The target is the transcription termination/antitermination protein NusG from Bacillus subtilis.

Target sequence: MEKNWYVVHTYSGYENKVKANLEKRVESMGMQDKIFRVVVPEEEETDIKNGKKKVVKKKVFPGYVLVEIVMTDDSWYVVRNTPGVTGFVGSAGSGSKPTPLLPGEAETILKRMGMDERKTDIDFELKETVKVIDGPFANFTGSIEEIDYDKSKVKVFVNMFGRETPVELEFTQIDKL

Starting binder: RRRLFRTAAGRRRYRIFRQLVFAYYLNRYMGYSDEEIAALTDADFDAMQDDYSDDEFDDIYDRFMNQ

In silico complex, binder last:
Amino acid sequence: MEKNWYVVHTYSGYENKVKANLEKRVESMGMQDKIFRVVVPEEEETDIKNGKKKVVKKKVFPGYVLVEIVMTDDSWYVVRNTPGVTGFVGSAGSGSKPTPLLPGEAETILKRMGMDERKTDIDFELKETVKVIDGPFANFTGSIEEIDYDKSKVKVFVNMFGRETPVELEFTQIDKL
Amino acid sequence: RRRLFRTAAGRRRYRIFRQLVFAYYLNRYMGYSDEEIAALTDADFDAMQDDYSDDEFDDIYDRFMNQ
């Protein structure tokens, strides 16, 4: 029996309750060999409140929960009867099993959850020319010498009057030309 | 760039993912509330998607992938 990712509908606002309830049912009903992960996809978003930027978490798919399960009659029943669950996505009707997400699709969604507010879309490469958009070197260009993904920093040789000056910048202080 | 949704085979193969990506777009770009998205059925999504061209769906997919 193959483990796959499935999409589950819930009532709006019940996503985390469904996750918690299903996780409890896995333990109480001994389903640890059939039901593995229950995920509510979230992303961080900048919100403006009282003229001030604030980072908040928003659900990527309101009313949906992802479950990693071995699909059997028992695992289907446990998930389907968890309070707050309205059904599986891709279910053709009573008694039919839902279609799973393909492995690449689930991975794409899960990776999106790992992209938090400290990490921008990073497509910078070594030796790439970038423009400094913030700080004392704003509007100068330079080439990337080093990238530190863990600290979200780059070392850039900024071209100033025909000389290269090494400058440590944050990802938010540079942009692609 | 992958064009997952331009063929009938691609649309069938990636139907669930396409629905999720479309739901994201409606919520983030088209002003649908969380409650409105959660209330839409699979059939509602199918009907709504018929109003979008392949080029529009490529844009919807790209917006999801490049966020």

All structures here are computed, and each change in binding is a model's assessment of the interface, not a measurement.

## Variant 1: Y24->F

In the starting design, the initial reference, binder Y24 on helix 1 hydrogen-bonds to target E43 and R112 and rests against both, plus V60 and F61. Phenylalanine leaves computed binding about level, and the edit is dropped. The ring still meets V60, F61 and R112 without the hydrogen bonds, suggesting that packing matters more than the hydroxyl.

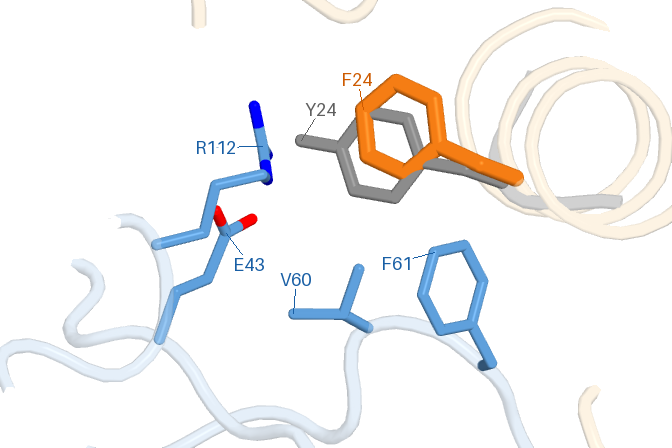
Y24->F with the old side chain in gray, the new one in orange, and target E43, V60, F61 and R112 in blue. Each close-up shows one of several predicted models, with close polar atoms joined by dashes; a bond that most other predictions lack is treated as absent in the text.

## Variant 2: N66->Y

Binder N66, on helix 4, has no consistent contact with the target. With tyrosine the modelled interaction is essentially unchanged, so the reference stays. Y66 finds no steady partner either, probably leaving the larger side chain little to contribute.

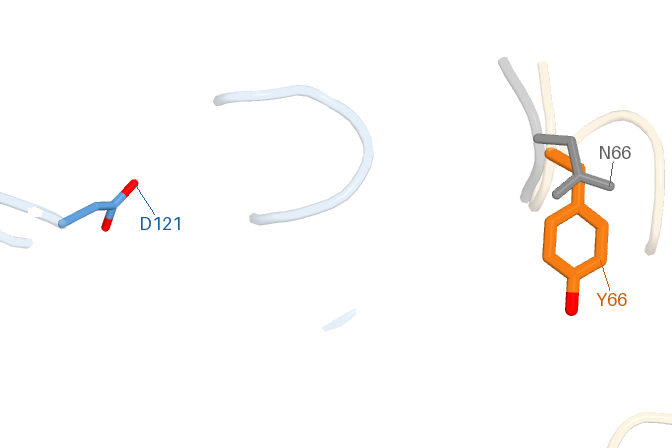
N66->Y with target D121.

## Variant 3: T7->G

T7 sits in a binder loop and makes no lasting contact with the target. The glycine variant is a better predicted binder and becomes the reference. G7 also lacks a steady partner, though binder F64 now meets target M113. Glycine may let the loop adopt a more favorable backbone shape, but the contacts do not establish a cause.

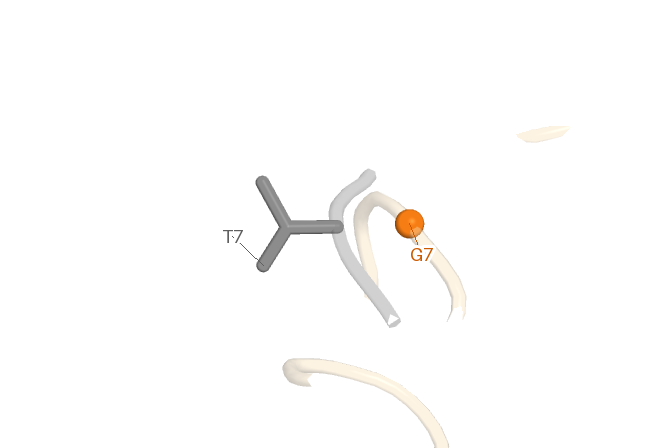
T7->G, with no target residue near enough to show.

## Variant 4: Y24->F

In the G7 reference, binder Y24 hydrogen-bonds to target E43 and R112 and lies against E43, V60 and F61. Here phenylalanine is predicted to weaken binding slightly and is not kept. F24 contacts V60, F61 and R112, but both hydrogen bonds go, binder R13 leaves target L102, and binder F64 leaves target M113. These losses may together account for the small cost.

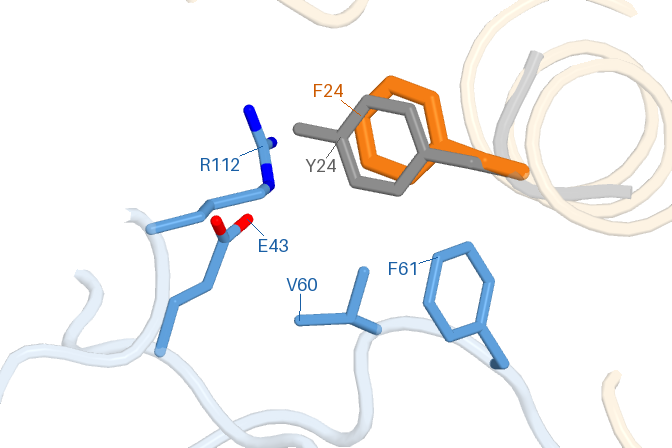
Y24->F among target E43, V60, F61 and R112.

## Variant 5: Q19->V

Binder Q19, on helix 1, forms a hydrogen bond with target Y64. Computed binding goes down with valine, and the reference stands. V19 only grazes target Y64 and V89, while binder Y24 loses its hydrogen bonds to target E43 and R112. A short, branched side chain that is ill suited to helices may disturb how helix 1 sits, so the missing Y64 bond need not be the cause.

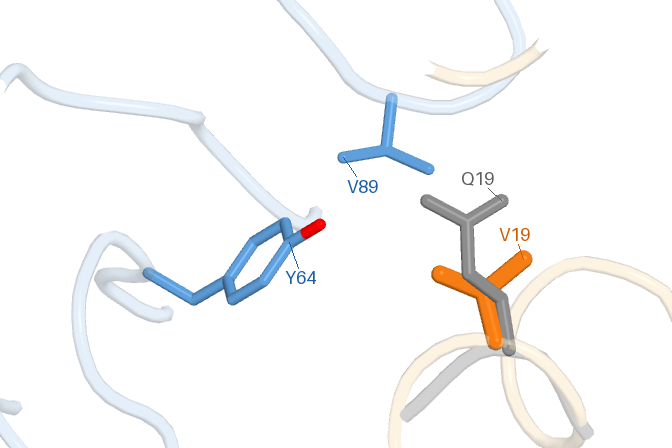
Q19->V beside target Y64 and V89.

## Variant 6: D42->M

From helix 3, binder D42 hydrogen-bonds to the backbone of target G90. Methionine makes a poorer predicted binder, so aspartate stays. M42 merely brushes target V89 and G90. The likely problem is that a nonpolar side chain cannot replace a carboxylate as a partner for this stretch of backbone.

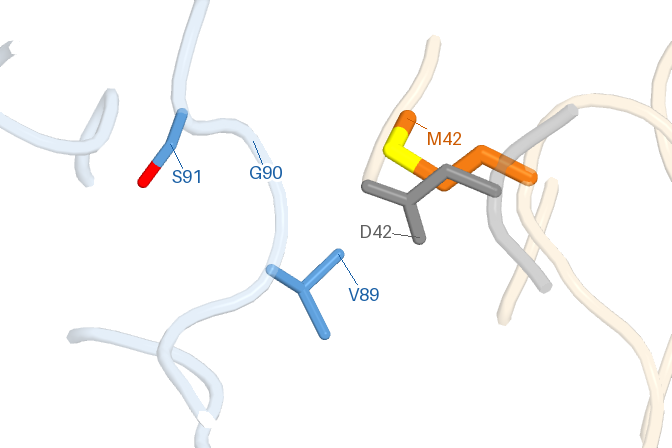
D42->M with target V89, G90 and S91.

## Variant 7: N27->Y

Binder N27, on helix 1, rests on target P62. Tyrosine is predicted to make little difference to binding and is not adopted. Y27 keeps the P62 contact and also reaches target K58. The site seems to have room for a ring without needing one.

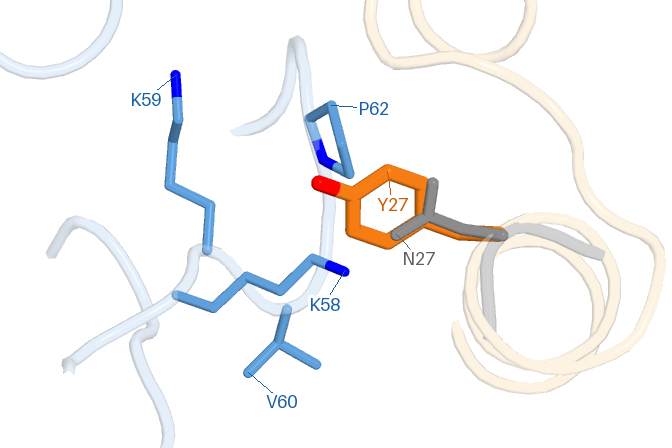
N27->Y alongside target K58, K59, V60 and P62.

## Variant 8: Y14->H

In the reference, binder Y14 on helix 1 lies against target L102. The modelled interaction gets slightly stronger with histidine, and this variant becomes the reference. H14 gives up the L102 contact and hydrogen-bonds to target E105. Its smaller ring can donate a hydrogen bond to a carboxylate, which plausibly suits this acidic neighbor.

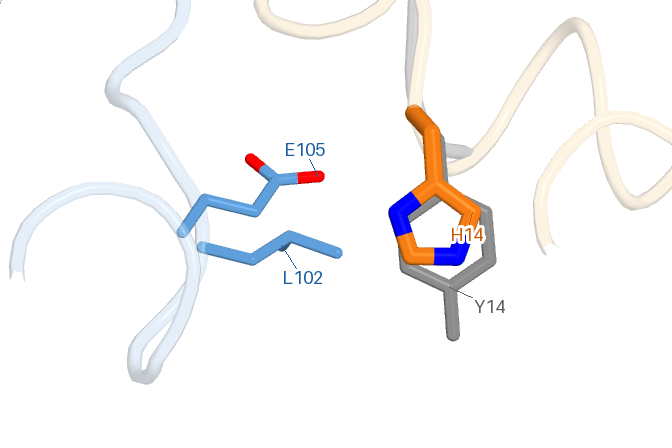
Y14->H with target L102 and E105.

## Variant 9: Y24->F

With G7 and H14 in place, binder Y24 still hydrogen-bonds to target E43 and R112 and sits against V60, F61 and R112. The phenylalanine variant is expected to bind about as well, and the reference is unchanged. F24 loses the hydrogen bonds but keeps the packing, again suggesting that the ring does most of the work.

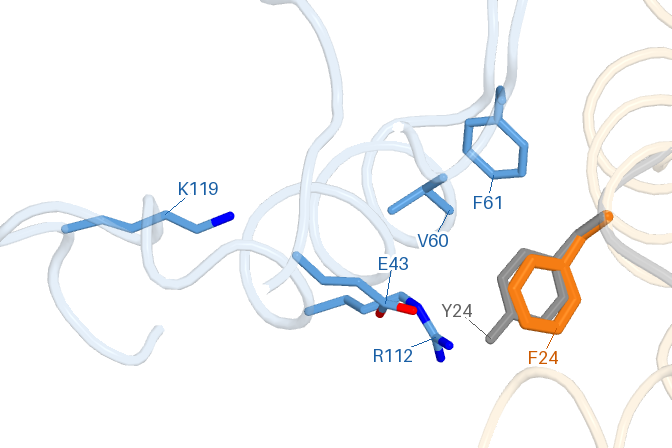
Y24->F with target E43, V60, F61, R112 and K119.

## Variant 10: Q67->Y

Q67, at the binder's C-terminus, makes only glancing contact with target R112 and K119. Computed binding holds about steady with tyrosine, which is not carried forward. Y67 lies against target R112, M115 and E117 and hydrogen-bonds to the M115 backbone. Losses elsewhere may offset this: binder Y24 no longer bonds to target E43, and binder R28 no longer rests on target K58.

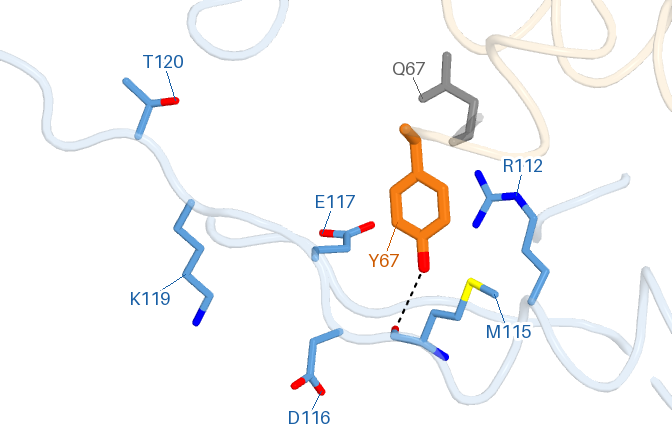
Q67->Y with target R112, M115, D116, E117, K119 and T120.

## Variant 11: Y24->F + I37->V + D42->E

Three binder positions change together. Y24 hydrogen-bonds to target E43 and R112 while contacting V60, F61 and R112. I37, on helix 2, skims target P62 and Y64, and D42 bonds to the target's G90 backbone. The combination is predicted to strengthen binding slightly, and all three edits enter the reference.

F24 keeps the ring's packing without the hydrogen bonds, and V37 lightly touches P62. E42 preserves the G90 bond and adds contact with target V89, while binder I16 now meets G90. Glutamate's extra methylene may supply packing without sacrificing the carboxylate, but no single edit can be credited.

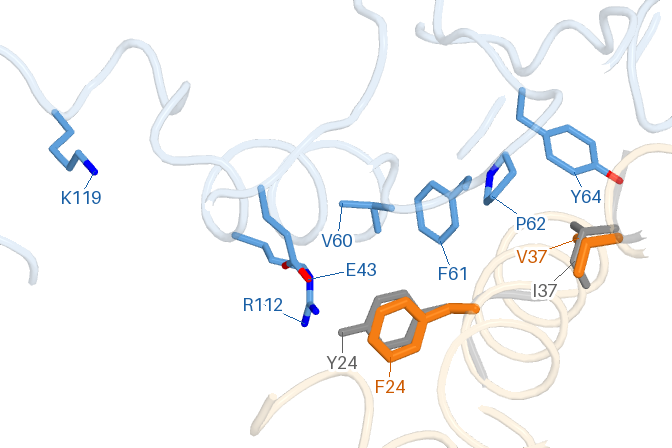
Y24->F + I37->V with target E43, V60, F61, P62, Y64, R112 and K119.

## Variant 12: A8->P

Binder A8, at the start of helix 1, has no steady partner on the target. Proline leaves the modelled interaction much as it is, and alanine stays. P8 makes no consistent contact either. Proline is probably tolerated because the first turn of a helix does not need its backbone NH groups for helical hydrogen bonds.

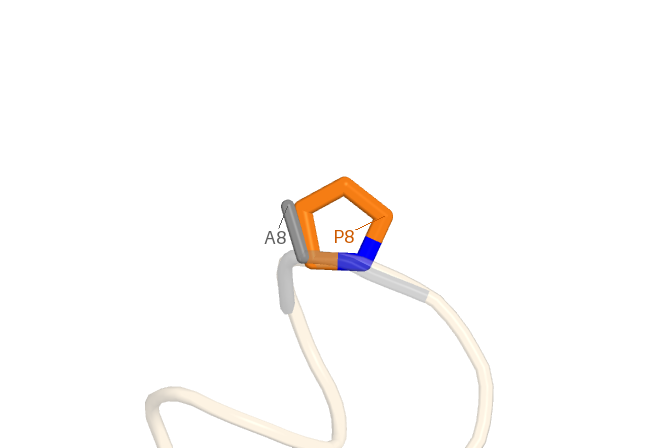
A8->P, with no target residue close enough to appear.

## Variant 13: A38->Y + E42->D + F64->I

Binder A38, on helix 2, touches target S12 and hydrogen-bonds through its backbone to target H9. Binder E42 contacts target V89 and bonds to the G90 backbone. Binder F64, on helix 4, rests against target F61 and R112, with a hydrogen bond from its own backbone to R112. The triple variant is expected to be a far weaker binder and is discarded.

Y38 contacts target T10, Y11 and S12 and bonds to the T10 backbone, but the H9 bond is gone. D42 keeps the G90 bond and loses V89. I64 bonds through its backbone to target R112 and R118 but lacks the former ring's packing. Added bulk at 38 and lost aromatic contact at 64 are plausible causes, more so than D42, which earlier references carry, though the effects are not separated.

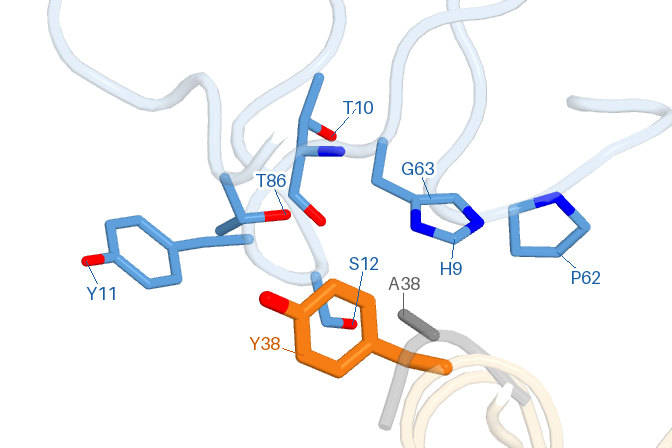
A38->Y with target H9, T10, Y11, S12, P62, G63 and T86.

## Variant 14: Q19->I

Binder Q19 still hydrogen-bonds to target Y64 in the reference. Isoleucine gives a comparable predicted binder, and glutamine is retained. I19 has only marginal contact with Y64, while binder Q67 gains hydrogen bonds to target D116 and the M115 backbone. The Y64 bond therefore appears dispensable here. Local contacts do not explain why valine fares worse, and the two edits are made on different references.

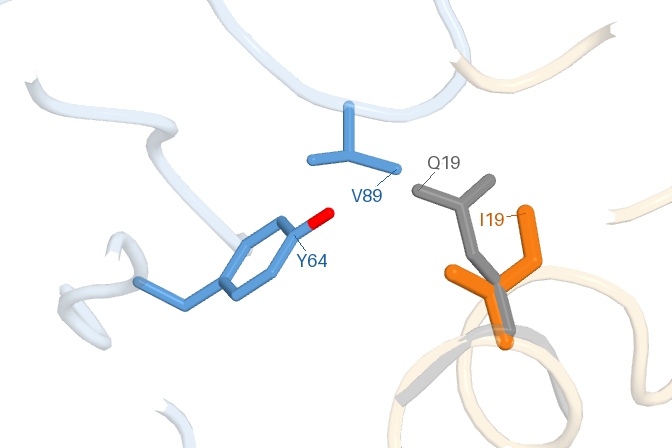
Q19->I beside target Y64 and V89.

## Variant 15: R13->T

Binder R13, on helix 1, leans on target L102. Computed binding hardly moves with threonine, so the reference remains. T13 only brushes target L102 and E105, suggesting that the long arginine side chain is not essential.

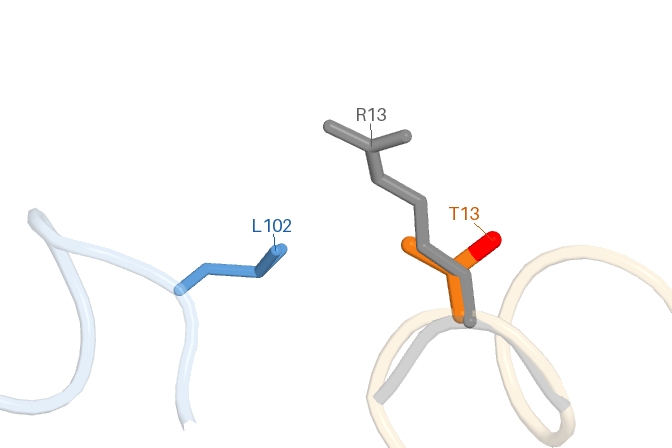
R13->T with target L102.

## The resulting design

The best design is variant 11, which carries T7->G + Y14->H + Y24->F + I37->V + D42->E and is a far better predicted binder than the start.

Final binder: RRRLFRGAAGRRRHRIFRQLVFAFYLNRYMGYSDEEVAALTEADFDAMQDDYSDDEFDDIYDRFMNQ

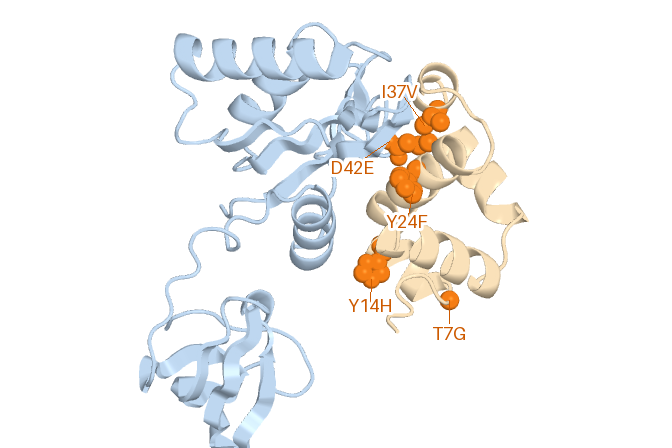
The whole final complex, with the target in pale blue, the binder in pale orange and side chains that differ from the start as orange spheres.

## What the predictions favor

The confidently modelled interface centers on a hydrophobic face of binder helix 1. I16 and L20 cover target V7, F61, Y64, V89 and L101, while binder F17 meets target E105, T108 and I109. Nearby, binder R28 forms a salt bridge with target E43. None of these binder positions is edited, so their importance is inferred from contacts alone.

The predictions favor an aromatic ring at binder position 24 against target V60, F61 and R112, with the hydroxyl largely optional. They also favor a carboxylate at 42 for the target's G90 backbone, glycine at loop position 7 and, slightly, histidine at 14 facing target E105. A small residue at 38 and an aromatic one at 64 look safest, although the evidence comes from a combined variant.

The edits to avoid are methionine at 42, valine at 19 (where glutamine or isoleucine serves) and the combination A38->Y + E42->D + F64->I. Tyrosine at 27, 66 or 67 brings no predicted gain in binding, even where it adds contacts.